The starting design is an antibody Fv set against a MoaD/ThiS family protein from Paenibacillaceae.

Target sequence: MRIEASVPGLLTDCTGGRAKFPLEADTLREALDRMFSDYPLLKRHVYNENGEVRKHVLLCYNKDNIDWLDDLDIPLRPGDKLFVMQLVSGG

Starting design: VH: QVQLQQSDAELVKPGASVKISCKASGYDFENIFIHWVKQKPEQGLEWIGYIFLDSGKGKYNEKFKGKATLTADKSSSTAYMQLNSLTSEDSAVYFCKMNDSPYWGQGTTLTVSS VL: DIVMTQSQKFMSTSLGNRVSVTCKASQNIGKYLAWFQQKPGQSPKTLIYSASIRASGVPDRFTGSGSGTDFTLTINNVQSEDLAEYFCQQYDDLPFTFGGGTKLEIK

Predicted starting complex, target first:
Amino acid sequence: MRIEASVPGLLTDCTGGRAKFPLEADTLREALDRMFSDYPLLKRHVYNENGEVRKHVLLCYNKDNIDWLDDLDIPLRPGDKLFVMQLVSGG
Amino acid sequence: QVQLQQSDAELVKPGASVKISCKASGYDFENIFIHWVKQKPEQGLEWIGYIFLDSGKGKYNEKFKGKATLTADKSSSTAYMQLNSLTSEDSAVYFCKMNDSPYWGQGTTLTVSS
Amino acid sequence: DIVMTQSQKFMSTSLGNRVSVTCKASQNIGKYLAWFQQKPGQSPKTLIYSASIRASGVPDRFTGSGSGTDFTLTINNVQSEDLAEYFCQQYDDLPFTFGGGTKLEIK
Repeated sequence: MRIEASVPGLLTDCTGGRAKFPLEADTLREALDRMFSDYPLLKRHVYNENGEVRKHVLLCYNKDNIDWLDDLDIPLRPGDKLFVMQLVSGG
Repeated sequence: QVQLQQSDAELVKPGASVKISCKASGYDFENIFIHWVKQKPEQGLEWIGYIFLDSGKGKYNEKFKGKATLTADKSSSTAYMQLNSLTSEDSAVYFCKMNDSPYWGQGTTLTVSS
Repeated sequence: DIVMTQSQKFMSTSLGNRVSVTCKASQNIGKYLAWFQQKPGQSPKTLIYSASIRASGVPDRFTGSGSGTDFTLTINNVQSEDLAEYFCQQYDDLPFTFGGGTKLEIK
């Protein structure tokens, strides 16, 4: 399943200069694993040293912060979106 | 240019409730998060919480749970903060701030007076 | 809660001088610190985020430095429009917290 991932403009240096890019995965967990395997500098900006999403970073699957989801083994649907946002930036 | 327009100043009696609005306008508003901040004279700034405009979900500073309720209306690009059981301690200027902008809303002054 | 301390409540300077506003965190917050400017009667504006990145439209004379627990906002070539209060905020952990502010006066 092909979905669109996106990052804020300040993190595009971590994703090969692309603010939006495709991911090939069947589940949300697989999509996350592929994204951070492909872009390890992005991973350092999203996750702390304990493997938790940083409190000022939002990692969203469609309308949901992944912290609100009970399980990441969710089958992907056509048109699903995965995006990274920062709660504090200056434009 | 992104703008945040807040509702007008409020003068209310103790025990009442008030709902402050923060309307986002400008270009693409996909993925908008709105922070709310309280400023009392001479006491500085306090972070109340944030809300994701698209889902209406967010997080609260524990200090403000029960005092503040954050909601959102995606269709009008507007975030709301309701403050309940008002006392003089709630008299302050309340700001909204978008996650990805250097500019804050203009502030909404709340005065709680007998 | 992470306590942010701005030990200088007031600072006074002259036009063209260099001033430094300090902010200390009660624990290591990495680089997850922002600086805000609030002019009298106005809403705050973001100056710096990620400790050292200038927000859109902020003049080069504002610089941020530091990491971990000790942070500095430096204003070079102070101008009359820099009369304001300056706040730091950490956003490493919830709840996000602000310093108490530093009021800059210009003689």

Residues are numbered sequentially along each chain. VH covers target strand residues L58, F83 and M85 and reaches the loop around target K63, while VL meets target R54 to H56. Both chains contact the target's C-terminal tail, L87 to G91. All structures and binding outcomes here are computed, not measured. Each round is compared with the parent sequence, which changes only when a variant outperforms it.

Problem: What does D to E at position 92 of VL, in CDR-L3, do?

Solution: Predicted binding is about the same, and the parent sequence stays. VL D92 only grazes target K55 and H56, and the longer glutamate still just brushes K55.

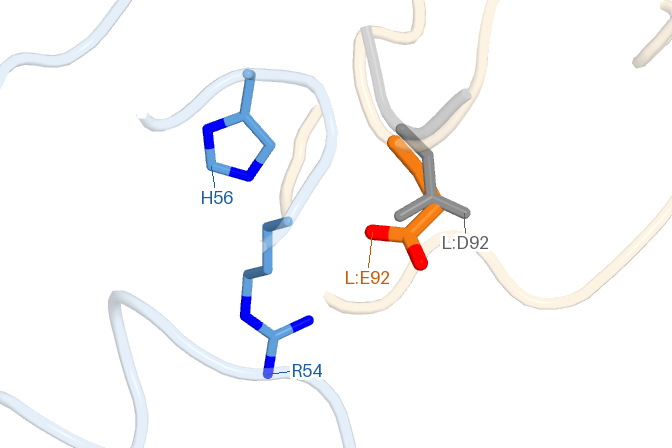
VL D to E at position 92 near target R54 and H56, with the old side chain gray, the new one orange and target residues blue. These views use one predicted model apiece and draw its polar contacts as dashes; the text counts only contacts that most of the models share.

Problem: How does N to D at position 99 of VH, in CDR-H3, fare?

Solution: It underperforms in silico. VH N99 hydrogen-bonds to the backbone of target Q86, packs against target L87 and makes main-chain hydrogen bonds with target S89. The variant cannot be placed reliably, but aspartate's lack of an amide hydrogen-bond donor is a plausible cause.

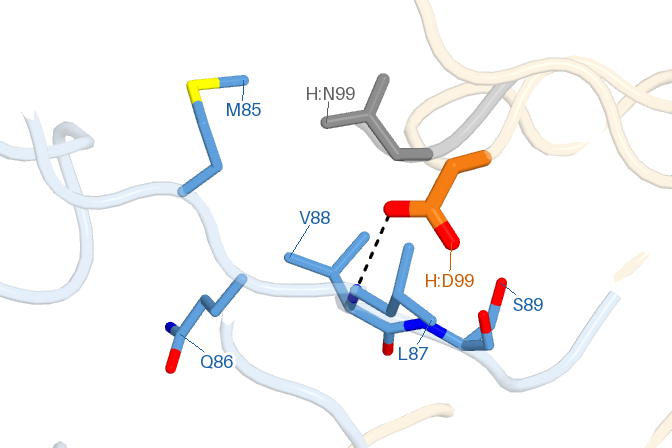
VH N to D at position 99, with target M85 to S89.

Problem: What follows from F to Y at position 52, D to R at 54 and K to Q at 57, all in CDR-H2 of VH?

Solution: The variant is predicted to bind more tightly and becomes the parent sequence. VH residue 52 moves from target K63 and F83 to C60 and M85. VH R54 lies against target K63, as the aspartate did. VH Q57 keeps touching target W68 but gives up the lysine's salt bridge to target D64, and VH E30 loses its own to target K81. These contacts do not readily explain the gain.

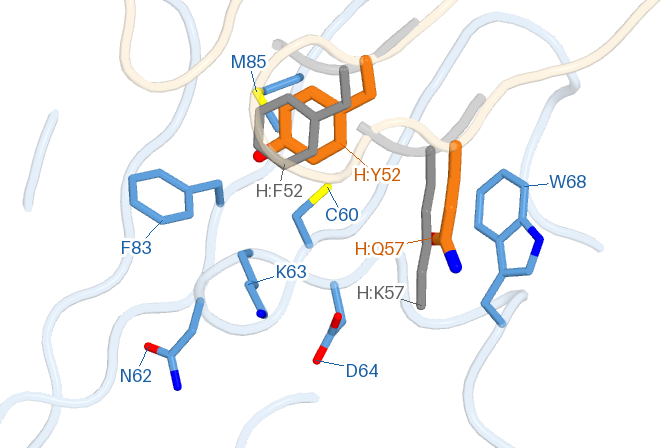
VH F to Y at position 52 and K to Q at 57, with target C60, K63, D64, W68, F83 and M85.

Problem: What if VH takes Y to F at position 52, while VL takes Y to A at 32 and F to A at 96?

Solution: Predicted binding is far weaker. In the parent sequence, VL Y32 hydrogen-bonds to target R54 and packs against R54 and H56, while VL F96 touches target H56 and L87. No dependable structure emerges for the variant. Removing both VL rings probably strips support from target H56, though the VH reversion may contribute.

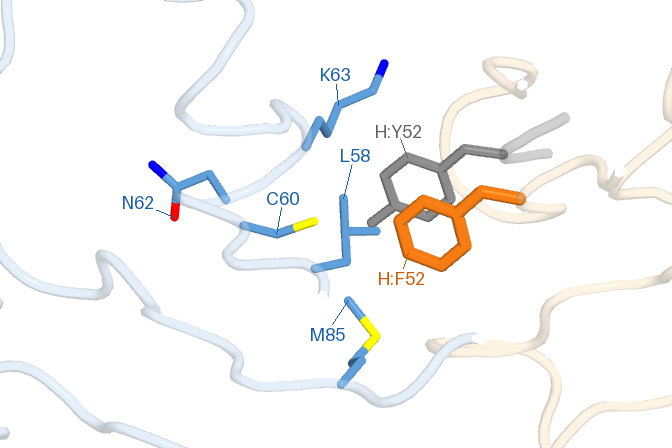
VH Y to F at position 52, with target L58, C60, K63 and M85.

Problem: How do D to E at position 100 and S to D at 101 of VH combine with Y to W at 32 of VL?

Solution: Together they underperform in silico. VH D100 and S101 lightly touch the target's tail, whereas E100 drifts toward target P8 and Q86 and D101 finds no stable partner. VL W32 adds packing with target H45 but loses the hydrogen bond to target R54, so extra surface may not replace a well-placed hydroxyl.

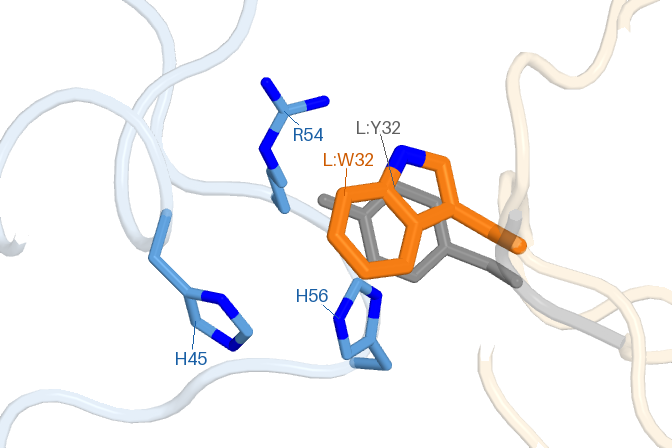
VL Y to W at position 32, with target H45, R54 and H56.

Problem: What comes of Y to L at position 50 and N to G at 99 of VH, with Y to L at 32 of VL?

Solution: The design is predicted to bind much more weakly. VH L50 loses target L58 and scarcely reaches L87. VH G99 retains only a main-chain hydrogen bond with target S89, and VL L32 keeps target H56 but loses R54. Each smaller residue sheds contacts, so blame cannot be assigned to one.

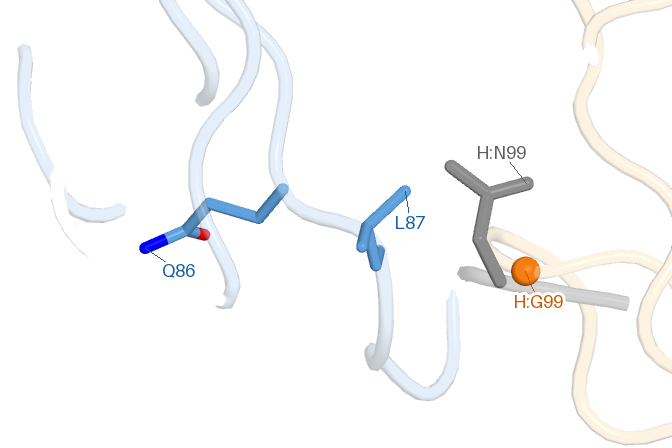
VH N to G at position 99, with target Q86 and L87.

Problem: What is the effect of K to I at position 97 of VH, at the base of CDR-H3?

Solution: It underperforms by a wide margin in silico. Isoleucine packs against target S89, which lysine hardly touches, and VH S101 gains a main-chain bond to target G90. However, VH N99 loses target Q86, L87 and its backbone pairing with S89. The lysine may matter indirectly, by holding the loop in shape.

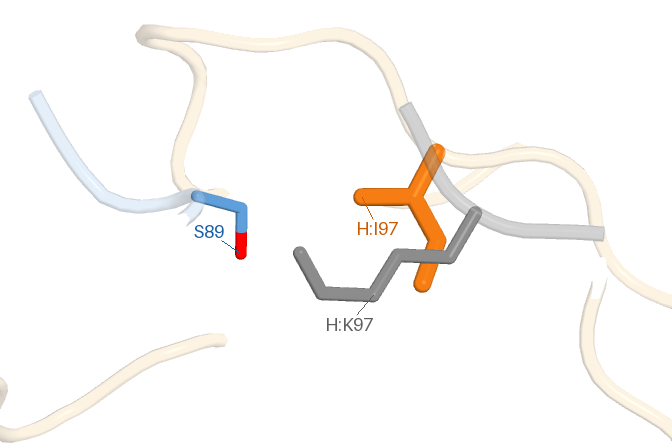
VH K to I at position 97, with target S89.

Problem: What happens with F to L at position 33 and Y to L at 52 of VH, plus S to D at 50 of VL?

Solution: Predicted binding is much tighter, and all three substitutions enter the parent sequence. VH L33 keeps target L58 and L87 while releasing M85, and VH L52 trades target C60 for L58 while keeping M85. VL D50 hydrogen-bonds to target Q86, where serine had no steady partner. VH E30 regains its salt bridge to target K81 and packs against F83, and VH N31 bonds to the backbone of target N62. Leucines may let these loops settle against the hydrophobic strands better than rings do.

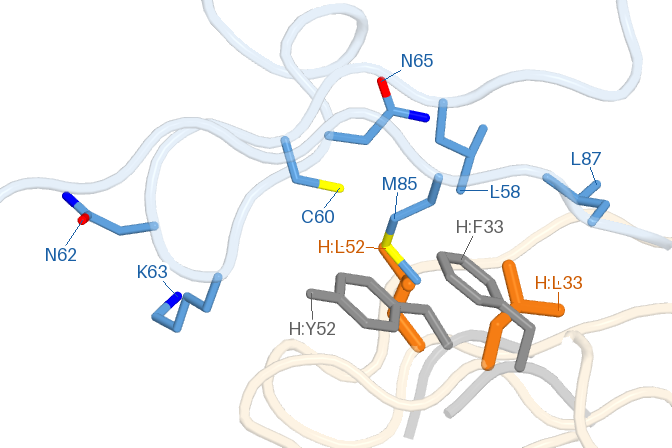
VH Y to L at position 52 and F to L at 33, with target L58, C60, M85 and L87.

Problem: What about E to T at position 30 of VH, with Y to I at 32 and S to F at 56 of VL?

Solution: This combination underperforms in silico. The short, neutral VH T30 loses target K81 and F83, and VL I32 loses target R54. VL F56 preserves the main-chain bond to target G90, making the other two substitutions the likelier causes.

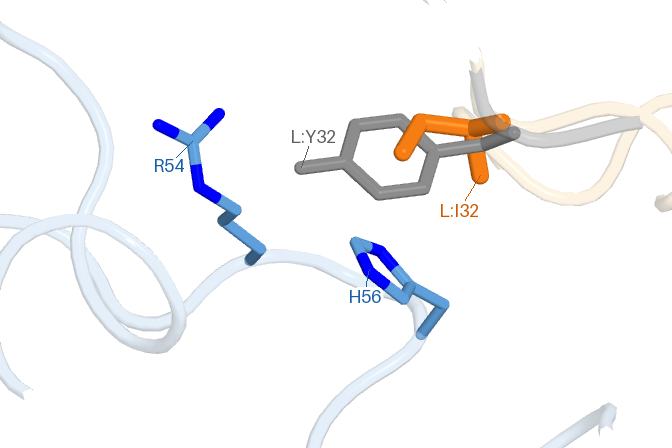
VL Y to I at position 32, with target R54 and H56.

Problem: How does the design respond to N to V at position 99 of VH, with K to R at 31 and Y to K at 49 of VL?

Solution: It is predicted to bind far more weakly. VH V99 still touches target L87 but loses the hydrogen bonds to Q86 and S89. VL K49 keeps target L10 and exchanges the tyrosine's contacts with S89 and G90 for V88. A new hydrogen bond from VL R31 to target H45 apparently cannot offset the loosened tail.

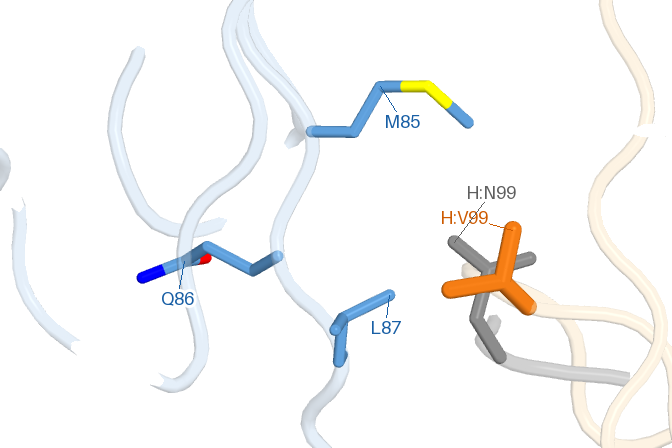
VH N to V at position 99, with target M85, Q86 and L87.

Problem: What does G to F at position 58 of VH, in CDR-H2, bring?

Solution: It outperforms the parent sequence in silico and is carried forward. Glycine barely reaches target W68, whereas phenylalanine packs against it, and that aromatic contact probably supplies the gain. VL F96 also picks up target K55, while VL D50 loses its bond to target Q86.

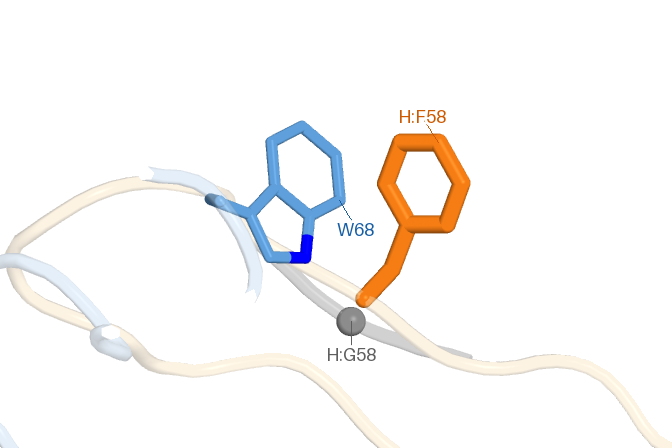
VH G to F at position 58, with target W68.

Problem: Where does L to W at position 52 of VH lead?

Solution: Weaker binding is predicted. Leucine sits on target L58 and M85. Tryptophan leaves L58 and spreads over target C60, K63, D64, F83 and M85, while VH E30 loses target K81 and F83. The bulky ring seems to gain contacts at its neighbour's expense.

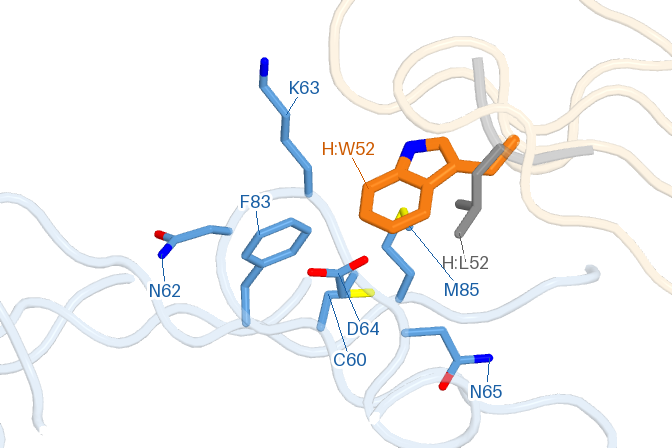
VH L to W at position 52, with target C60, K63, D64, F83 and M85.

Problem: How does N to D at position 99 of VH behave in the current parent sequence?

Solution: It underperforms heavily in silico. Aspartate keeps the contacts with target L87 and S89 but loses the hydrogen bond to the Q86 backbone, and VH D100 loses its bond to target G91. Since shape is nearly unchanged, the missing donor and added charge are the likely causes.

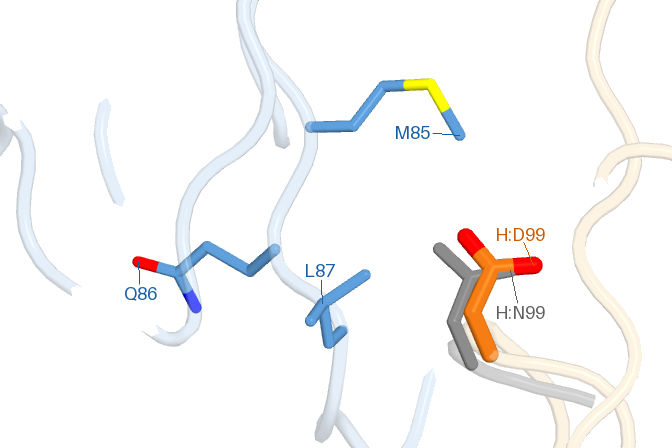
VH N to D at position 99, with target M85, Q86 and L87.

Problem: What results from N to L at position 31, Y to I at 50 and F to Y at 58, all in VH?

Solution: Much weaker binding is predicted. VH L31 packs more widely, on target C60, K63, F83 and M85, but loses the hydrogen bond to the N62 backbone. VH I50 loses target L58, and VH Y58 only skims target W68. VH L33 and L52 also lose packing, suggesting a broadly poorer fit.

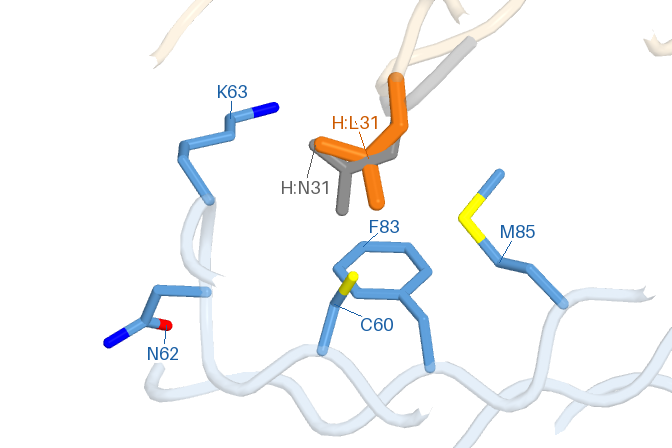
VH N to L at position 31, with target C60, N62, K63, F83 and M85.

Problem: How do L to A at position 33 and K to L at 97 of VH fare with A to N at 55 of VL?

Solution: The variant underperforms in silico. VH A33 is too short to pack properly on target L87, while VL N55 adds a hydrogen bond to the backbone of target G91. VH L97 presses on target S89, and VH N99 loses its Q86 bond and backbone pairing with S89. This echoes isoleucine at 97, though the substitution is not isolated here.

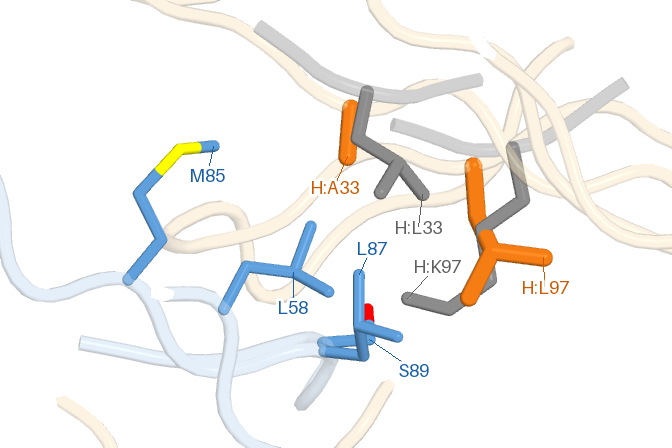
VH L to A at position 33 and K to L at 97, with target L58, M85, L87 and S89.

Problem: What does S to N at position 101 of VH, in CDR-H3, change?

Solution: The design is predicted to bind more weakly. Serine lightly touches target S89 to G91, while asparagine makes no lasting contact, and VH D100 loses its bond to target G91. A small residue may suit this spot beside the tail.

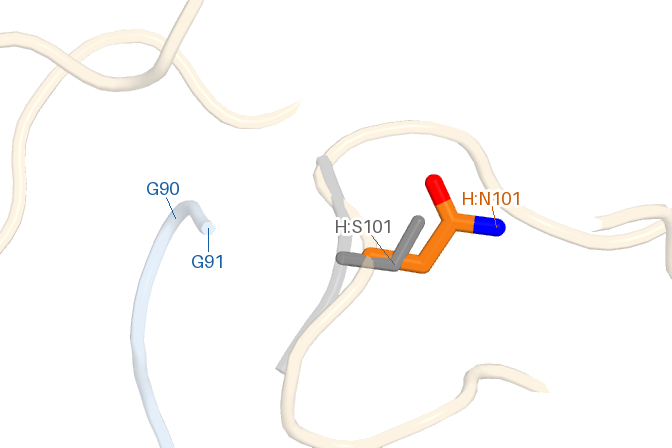
VH S to N at position 101, with target G90 and G91.

Problem: What is the outcome of Q to H at position 57 of VH?

Solution: Predicted binding falls sharply. In the parent sequence, glutamine hydrogen-bonds to target D64 and the N65 backbone. Histidine still touches target W68, bonds to N65 and reaches L58, but loses D64, and VH E30 and N31 lose contacts too. The flexible amide probably fits this polar loop better than a rigid ring.

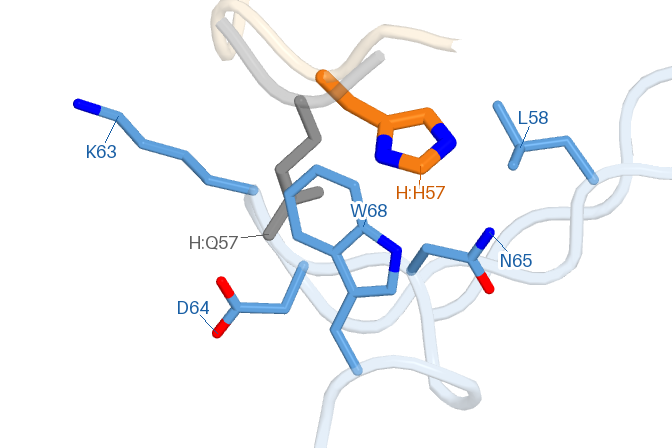
VH Q to H at position 57, with target L58, D64, N65 and W68.

Problem: What happens with L to F at position 33 of VH, restoring the starting residue?

Solution: It greatly underperforms in silico. Phenylalanine adds target L58 and M85 to the L87 contact, but VH E30 loses target K81 and F83, and VH K74 comes near the like-charged target K63. This isolated reversion shows that leucine matters in this background, perhaps by letting CDR-H1 seat properly.

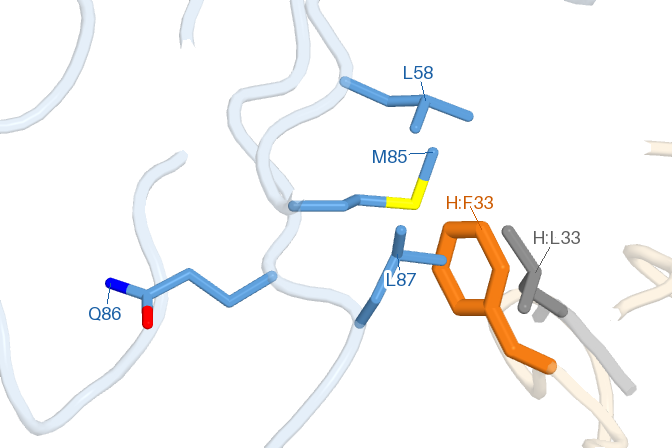
VH L to F at position 33, with target L58, M85 and L87.

The best design overall is the parent sequence formed by G to F at position 58. It carries VH L33, L52, R54, Q57 and F58 with VL D50, and is predicted to bind far more tightly than the starting design, with a confidently modelled interface.

Final design: VH: QVQLQQSDAELVKPGASVKISCKASGYDFENILIHWVKQKPEQGLEWIGYILLRSGQFKYNEKFKGKATLTADKSSSTAYMQLNSLTSEDSAVYFCKMNDSPYWGQGTTLTVSS VL: DIVMTQSQKFMSTSLGNRVSVTCKASQNIGKYLAWFQQKPGQSPKTLIYDASIRASGVPDRFTGSGSGTDFTLTINNVQSEDLAEYFCQQYDDLPFTFGGGTKLEIK

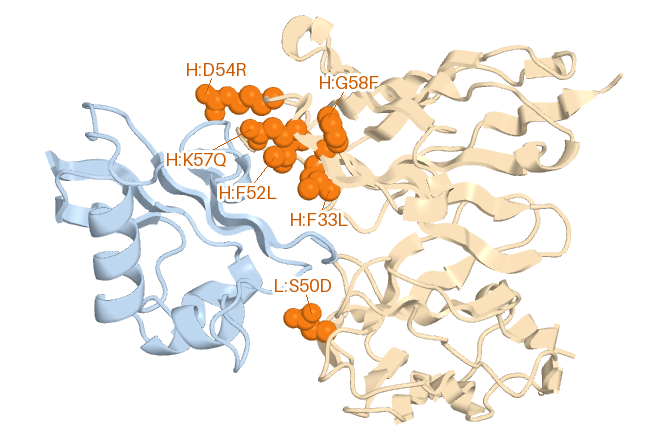
The final complex, with the target pale blue, the binder pale orange and side chains that differ from the start as orange spheres.

The predictions favor a binder that holds the target's Q86 to G91 stretch through backbone hydrogen bonds, using a neutral amide at VH 99 supported by VH K97, D100 and a small S101. On the hydrophobic patch of target L58, M85 and L87, they favor leucines at VH 33 and 52 beside VH Y50. Target W68 suits a phenylalanine at VH 58, and target D64 and N65 a glutamine at VH 57.

VH E30 against target K81, VH N31 against target N62, and the rings of VL Y32, Y49 and F96 also appear worth keeping, although they were changed only in combinations. The predictions disfavor charge at VH 99, aliphatic residues at VH 97, histidine at VH 57, and bulky rings at VH 33 or 52 that add local packing while neighbouring contacts come undone.